Sequential variants of a 70-residue minibinder modelled against a DUF2577 domain-containing protein from Paenibacillus larvae

Target, DUF2577 domain-containing protein (possibly one domain of a longer chain): MLNIIKQAALGAVDTSNPVAILFGEINKTSPLEVNVDQRFTLTEDFLIVLDNERVLSVGDRIVLLRVQGGHSYVILGKVV
Binder, starting design: DKEIEKYIKQMAKLIEKWLKSKSPKATSMVQVLAEGFLEVYDSKNYSRDEQILLMKLIVEAAEALAKKNQ

The structures described here are computed models, and each statement about binding is a prediction based on how the modelled interface was rated; nothing was measured. The site on the target was largely nonpolar. One part was a helix presenting L2, I4, I5, A8 and A9, with M1 just ahead of it. A second was a sheet surface including I21, F23, V63, L65, V74 and L76. Loops bordered these, contributing V19, the stretch from I48 to R54, and V67 and Q68. The binder was a three-helix protein. In the starting design, helix 1 lay against the target's helix through I8, M11, A12, I15 and E16. Helix 2 ran between the target's helix and sheet, with E35, F37, L38 and V40 among its contacts. Helix 3 covered the sheet and the nearby loops through L54, L57, I58, A64 and K68. Each variant below was compared with the template, meaning the best design up to that point.

Variant 1 carried two swaps, M to A at position 11 in helix 1 and L to F at position 57 in helix 3. In the template, M11 packed against the target's I5 and L57 against its V63. The pair was predicted to be destabilizing for binding, and the template stayed as it was. The model no longer placed either new residue with confidence, so its contacts could not be read. Alanine is much smaller than methionine and may have left I5 poorly covered, but the two swaps were made together and neither can be blamed alone.

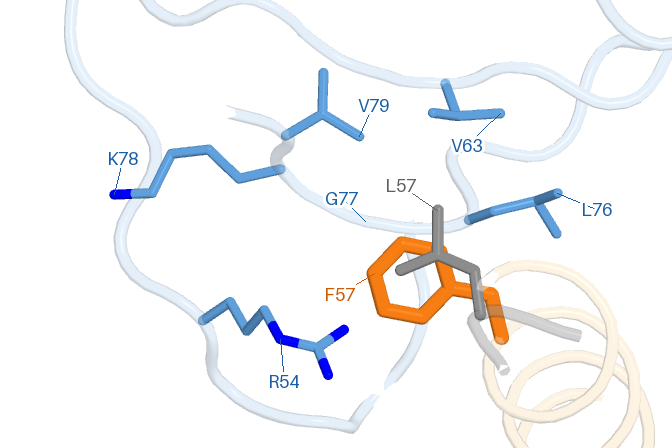
L57F, with the old side chain in gray, the new one in orange and the target's R54, V63, L76, G77, K78 and V79 in blue. Only one of the repeated predictions is pictured each time, with dashes for its possible hydrogen bonds; only those that persist from model to model count as bonds in the text.

Variant 2 carried one swap, E to A at position 35 in helix 2. E35 packed against the target's A9 and V19 and hydrogen-bonded to Q68. The bottom line was improved predicted binding, and A35 entered the template. The new alanine kept V19 but gave up A9 and the hydrogen bond. Nearby, the binder's Q31 gained A8, V32 gained V19 and Y46 gained F23, while contacts from M29 to I48, L54 to I21 and K68 to D51 were lost. A likely reason is that a charged side chain was costly beside nonpolar A9 and V19, more so than its one hydrogen bond repaid.

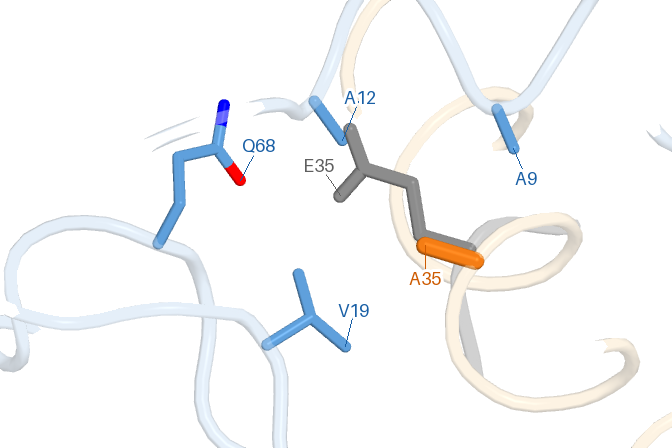
E35A, drawn with the target's A9, A12, V19 and Q68.

Variant 3 carried L to W at position 65, near the end of helix 3. L65 of the binder packed against L50 in a target loop. Predicted affinity was retained from the template, which was left unchanged. W65 still packed against L50, although the binder's V32 lost its contact with V19. Both side chains are large and nonpolar, which probably explains why one could stand in for the other.

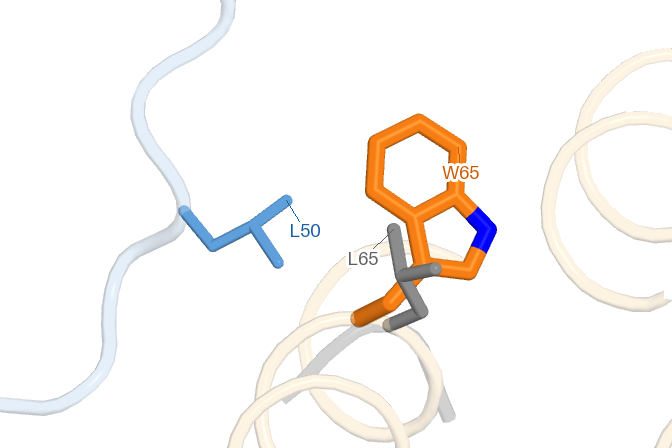
L65W, drawn with the target's L50.

Variant 4 carried G to N at position 36 in helix 2. G36 had no side chain to offer and came only lightly near the target's V19, I21 and L65. Against the template, the variant lost on predicted affinity by a large margin, and G36 was kept. The asparagine could not be placed with confidence, so no new contacts can be described. The likely problem was size and polarity together: a bulkier, polar group was introduced where the helix ran close to three nonpolar target residues.

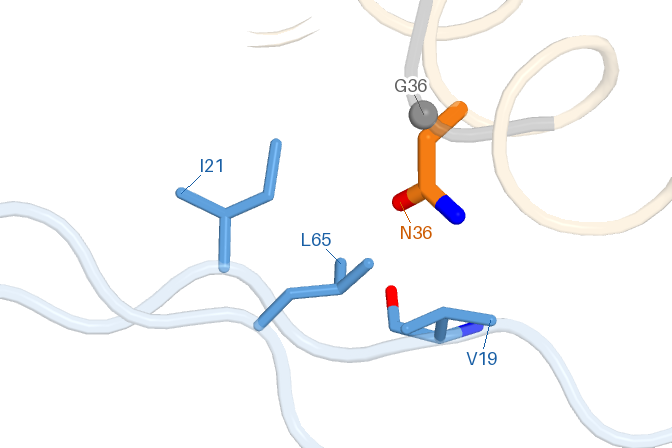
G36N, drawn with the target's V19, I21 and L65.

Variant 5 carried I to V at position 58 and L to F at position 65, both in helix 3. I58 made light contact with the target's I21 and L76, and the binder's L65 packed against L50. The pair was predicted to be neutral for binding, and the template did not change. V58 kept only a light touch on L76, and F65 held no lasting contact with the target. The contacts alone would have suggested some loss, so they do not explain why the prediction held level.

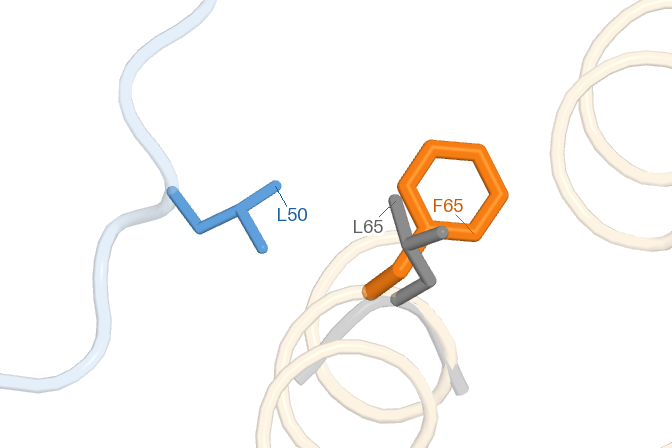
L65F, drawn with the target's L50.

Variant 6 carried three swaps: V to N at position 32 in helix 2, and L to I at position 54 and A to Q at position 61 in helix 3. V32 packed against the target's V19, L65 and V67, L54 against F23 and V63, and A61 only grazed L50 and L76. The bottom line was improved predicted binding, and all three swaps were carried forward. The N32 side chain hydrogen-bonded to the backbone of Q68 while still packing on V19 and V67. I54 moved to I21. Q61 packed on L50 and L76 and hydrogen-bonded to the backbone of L76. M29, I58 and A64 also gained contacts, with L50, L76 and L50 respectively. The two new hydrogen bonds from polar side chains plausibly helped, though the variant does not separate the three swaps.

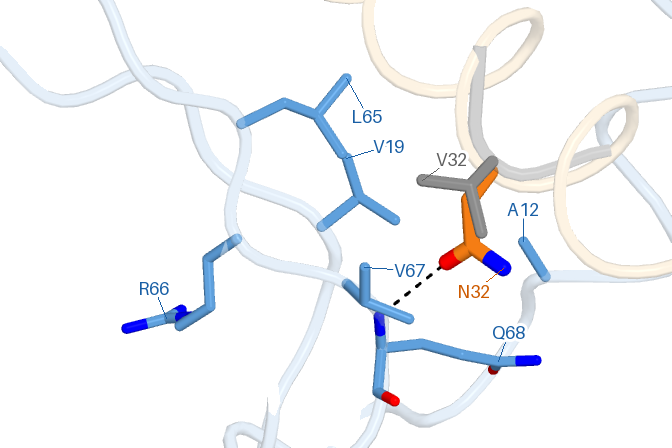
V32N, drawn with the target's A12, V19, L65, R66, V67 and Q68.

Variant 7 carried K to Q at position 68, close to the binder's C-terminus. K68 made only light contact with V49 and L50 of the target. Predicted affinity was retained from the template, and K68 stayed. The glutamine side chain hydrogen-bonded to the backbone of L50. Since the result was level, the lysine's positive charge was probably not essential here.

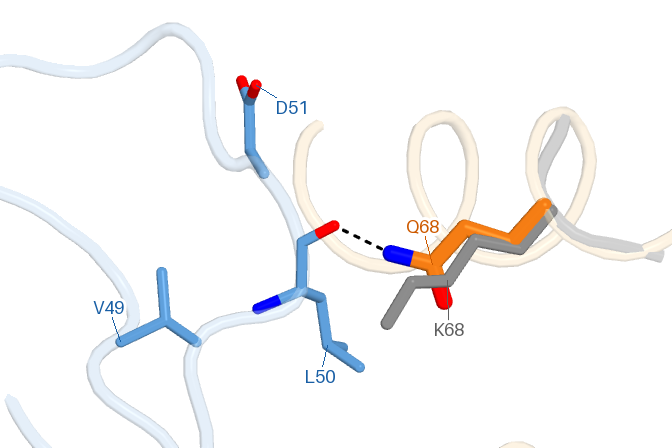
K68Q, drawn with the target's V49, L50 and D51.

Variant 8 carried I to T at position 8 in helix 1 and M to L at position 29 in helix 2. I8 packed against the target's M1 and L2, and M29 against L50 and V74. Against the template, the variant won on predicted affinity, and both swaps were carried forward. T8 kept L2 but not M1, and L29 made light contacts spread over I48, L50, V67 and V74. The binder's L65 regained its packing on L50. Leucine at position 29 suits nonpolar surroundings, but the contacts at the swapped positions became no stronger, so the reason for the gain remains unclear.

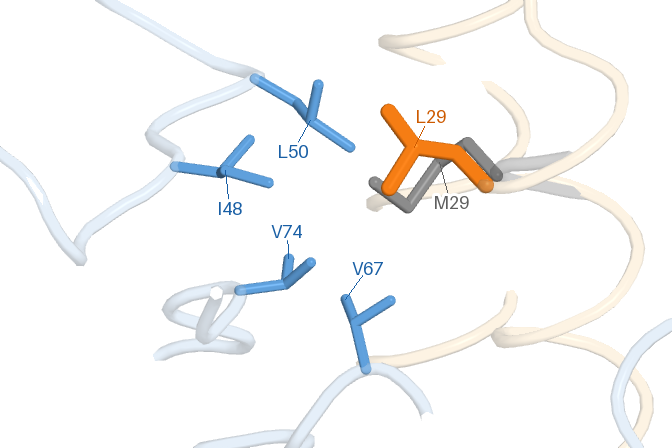
M29L, drawn with the target's I48, L50, V67 and V74.

Variant 9 carried four swaps: K to E at position 9 and W to I at position 18 in helix 1, and K to R at position 25 and E to I at position 39 in helix 2. K9 brushed M1 of the target, E39 brushed I21, and W18 and K25 had no lasting contact. The set was predicted to be stabilizing for binding, and all four swaps entered the template. E9 packed on M1, R25 lightly reached I48, I18 remained free of the target, and I39 packed on V19. The binder's A12 exchanged I5 for I4, and L19 lost I4. Replacing a charged side chain with a nonpolar one next to V19 is a plausible contributor, but the four swaps were not tested separately.

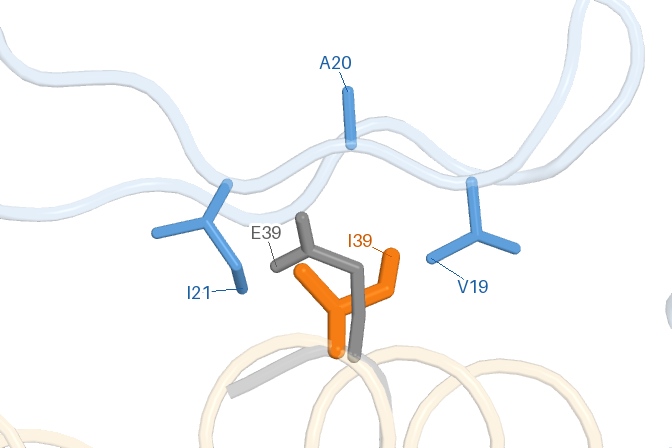
E39I, drawn with the target's V19, A20 and I21.

Variant 10 carried K to P at position 22, in the loop between helices 1 and 2, and I to A at position 52 in helix 3. Neither K22 nor I52 had a lasting contact with the target. The bottom line was predicted binding unaffected, and the template was kept. P22 and A52 made no lasting contact either, which fits the level result.

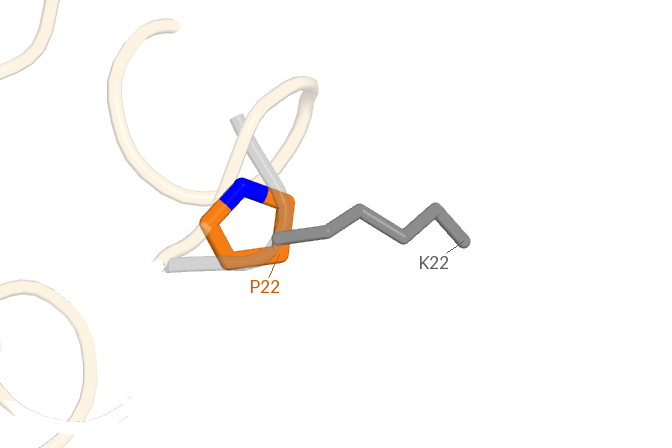
K22P, with no target residue close enough to be drawn.

Variant 11 carried R to E at position 25 in helix 2, and L to Y at position 57 and L to M at position 65 in helix 3. R25 lightly touched the target's I48, L57 packed on V63, L76 and G77, and the binder's L65 packed on L50. Predicted affinity was diminished versus the template, which stayed in place. Y57 actually added contacts with R54 and K78 and a side-chain hydrogen bond to the backbone of K78. M65 still packed on L50, whereas E25 touched nothing steadily. Elsewhere, Q61 lost its packing on L76 and its hydrogen bond to that residue's backbone, and K68 lost its hydrogen bond to the backbone of L50. The larger tyrosine may have disturbed these neighbours, but with three swaps together this remains a guess.

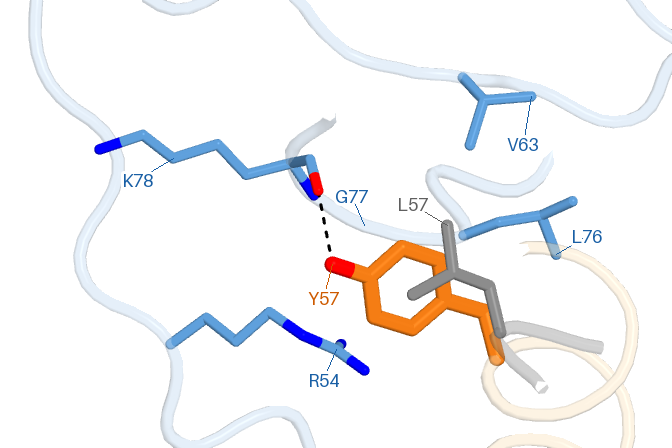
L57Y, drawn with the target's R54, V63, L76, G77 and K78.

Variant 12 carried K to P at position 22, D to E at position 49 at the start of helix 3, and K to Q at position 68. K22 and D49 were clear of the target, while K68 packed on L50 and hydrogen-bonded to the backbone of V49 and L50. Against the template, the variant tied on predicted affinity, and nothing was carried forward. P22 and E49 stayed clear of the target, and Q68 kept the hydrogen bond to the backbone of L50. That retained bond may be why losing the lysine cost so little.

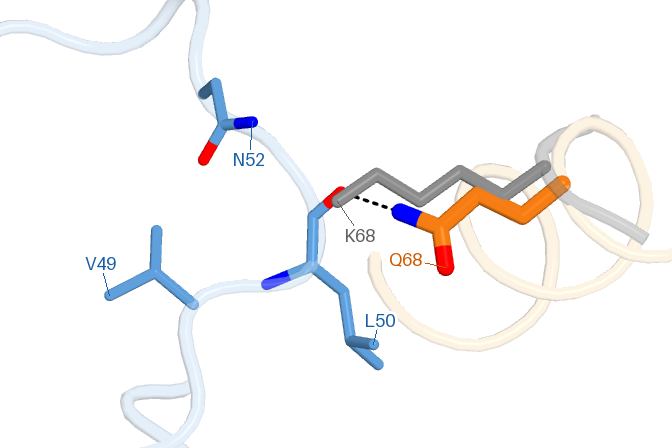
K68Q, drawn with the target's V49, L50 and N52.

Variant 13 carried A to G at position 12 in helix 1. A12 of the binder packed against the target's M1 and I4. The swap was predicted to be neutral for binding, and A12 was retained. G12 only skimmed M1, I4 and I5, while the neighbouring K13 picked up packing on M1. Alanine's side chain is a single methyl group, so there was probably little contact to lose.

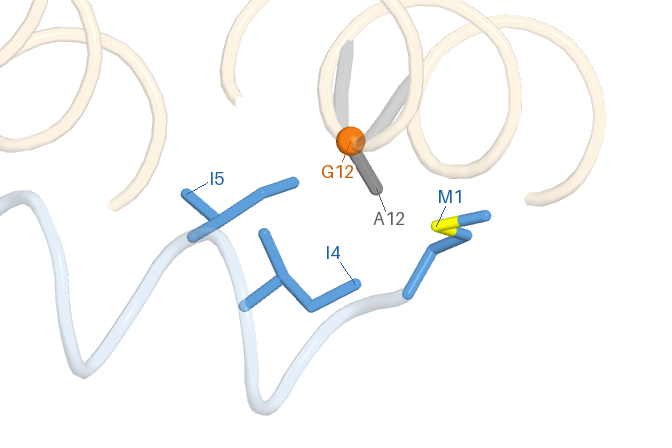
A12G, drawn with the target's M1, I4 and I5.

Variant 14 carried F to Y at position 37 in helix 2. F37 packed against I5 on the target's helix. The bottom line was predicted binding unaffected, and F37 stayed in the template. Y37 packed on I5 as before. The aromatic ring was preserved, and the added hydroxyl apparently brought neither a gain nor a penalty.

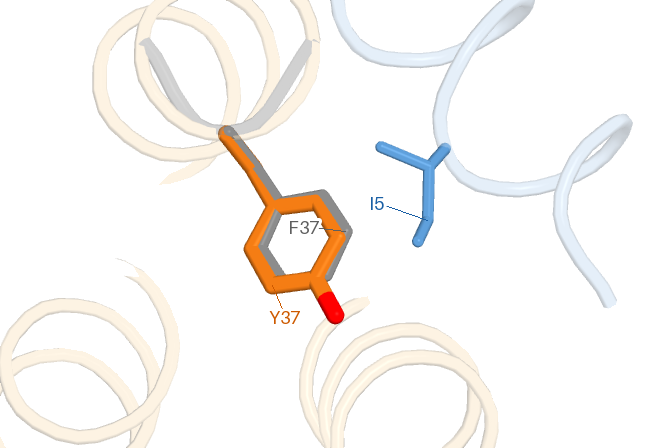
F37Y, drawn with the target's I5.

Variant 15 carried L to F at position 53 and K to Q at position 68, both in helix 3. L53 packed against V79 of the target, and K68 packed on L50 with hydrogen bonds to the backbone of V49 and L50. Predicted affinity was retained from the template, which did not change. F53 still packed on V79 and Q68 still bonded to the backbone of L50, though the binder's Y46 lost F23. One large nonpolar side chain had replaced another at position 53, which probably kept that contact intact.

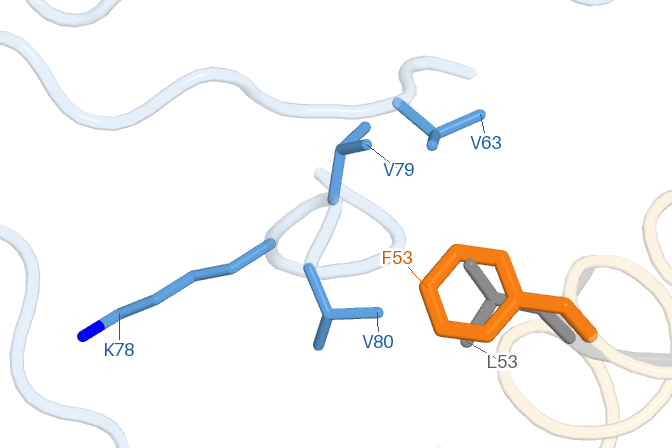
L53F, drawn with the target's V63, K78, V79 and V80.

Variant 16 carried L to R at position 65 in helix 3. The binder's L65 packed on L50. Against the template, the variant lost on predicted affinity, and L65 was kept. R65 had no lasting contact with the target, and A64 also lost L50, although L29 gained it and K13 gained M1. A positively charged side chain is a poor match for a nonpolar leucine, which likely accounts for the loss.

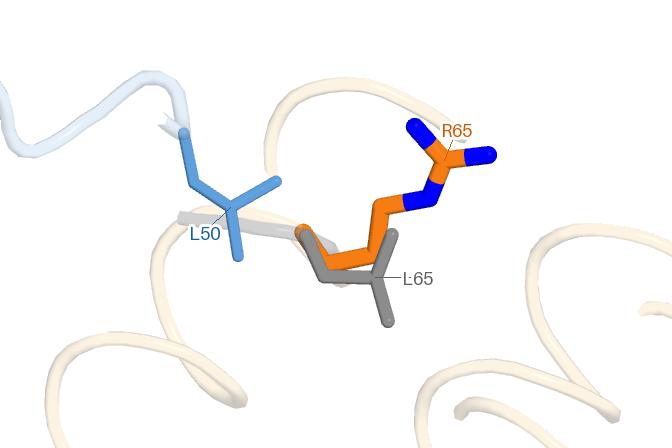
L65R, drawn with the target's L50.

Variant 17 carried A to L at position 12 in helix 1 and I to S at position 54 in helix 3. A12 packed on M1 and I4 of the target, and I54 on I21 and V63. The pair was predicted to be strongly destabilizing for binding, and the template was retained. L12 still packed on M1 and I4, but S54 only skimmed I21 and V63, and T8 and I15 lost L2 and I4. Small, polar serine was probably a poor replacement on this nonpolar sheet, though the bulkier leucine may have contributed too.

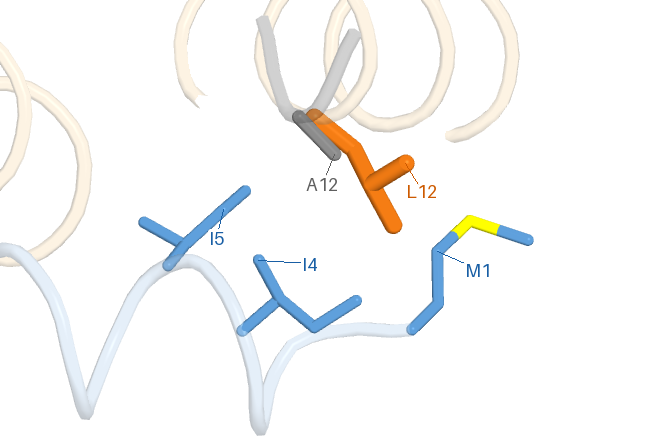
A12L, drawn with the target's M1, I4 and I5.

The best design overall was therefore the template established by variant 9, which was predicted to bind far more strongly than the starting design. It differed from the start at ten positions: T8, E9, I18, R25, L29, N32, A35, I39, I54 and Q61.

Binder, final design: DKEIEKYTEQMAKLIEKILKSKSPRATSLVQNLAAGFLIVYDSKNYSRDEQILIMKLIVEQAEALAKKNQ

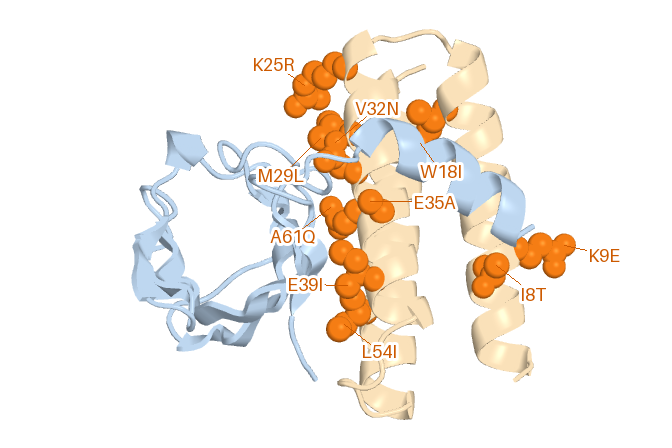
The whole final complex, with the target in pale blue, the binder in pale orange and the side chains that differ from the start as orange spheres.

Taken together, the predictions favored a binder that met this target with mostly nonpolar side chains, fitted by size. Along helix 1, M11, A12 and I15 covered M1, I4, I5 and A8. Position 12 tolerated glycine, while leucine appeared only in a pair that fared much worse. In helix 2, position 35 favored a small nonpolar residue over glutamate, and position 36 favored glycine over asparagine; both results came from single swaps. Position 37 accepted either F or Y against I5, and isoleucine at position 39 belonged to a favorable set.

In helix 3, the predictions favored a nonpolar residue at position 54, facing I21 and V63, and leucine at position 57, since F and Y there both occurred in weaker combinations. Position 65, opposite L50, tolerated leucine or tryptophan but not arginine. Polar side chains were best accepted where they could reach the target's backbone: N32 at Q68, Q61 at L76, and K or Q at position 68 near L50. The first two arrived together with another swap, so their separate value is unproven. Positions 22, 49 and 52 lay away from the target and appeared free to vary within the few changes tried. What the predictions advised against was charge beside V19 or L50, added bulk at position 36, and loss of nonpolar cover over I21 and V63, the last with the doubt that it was seen only in a paired variant.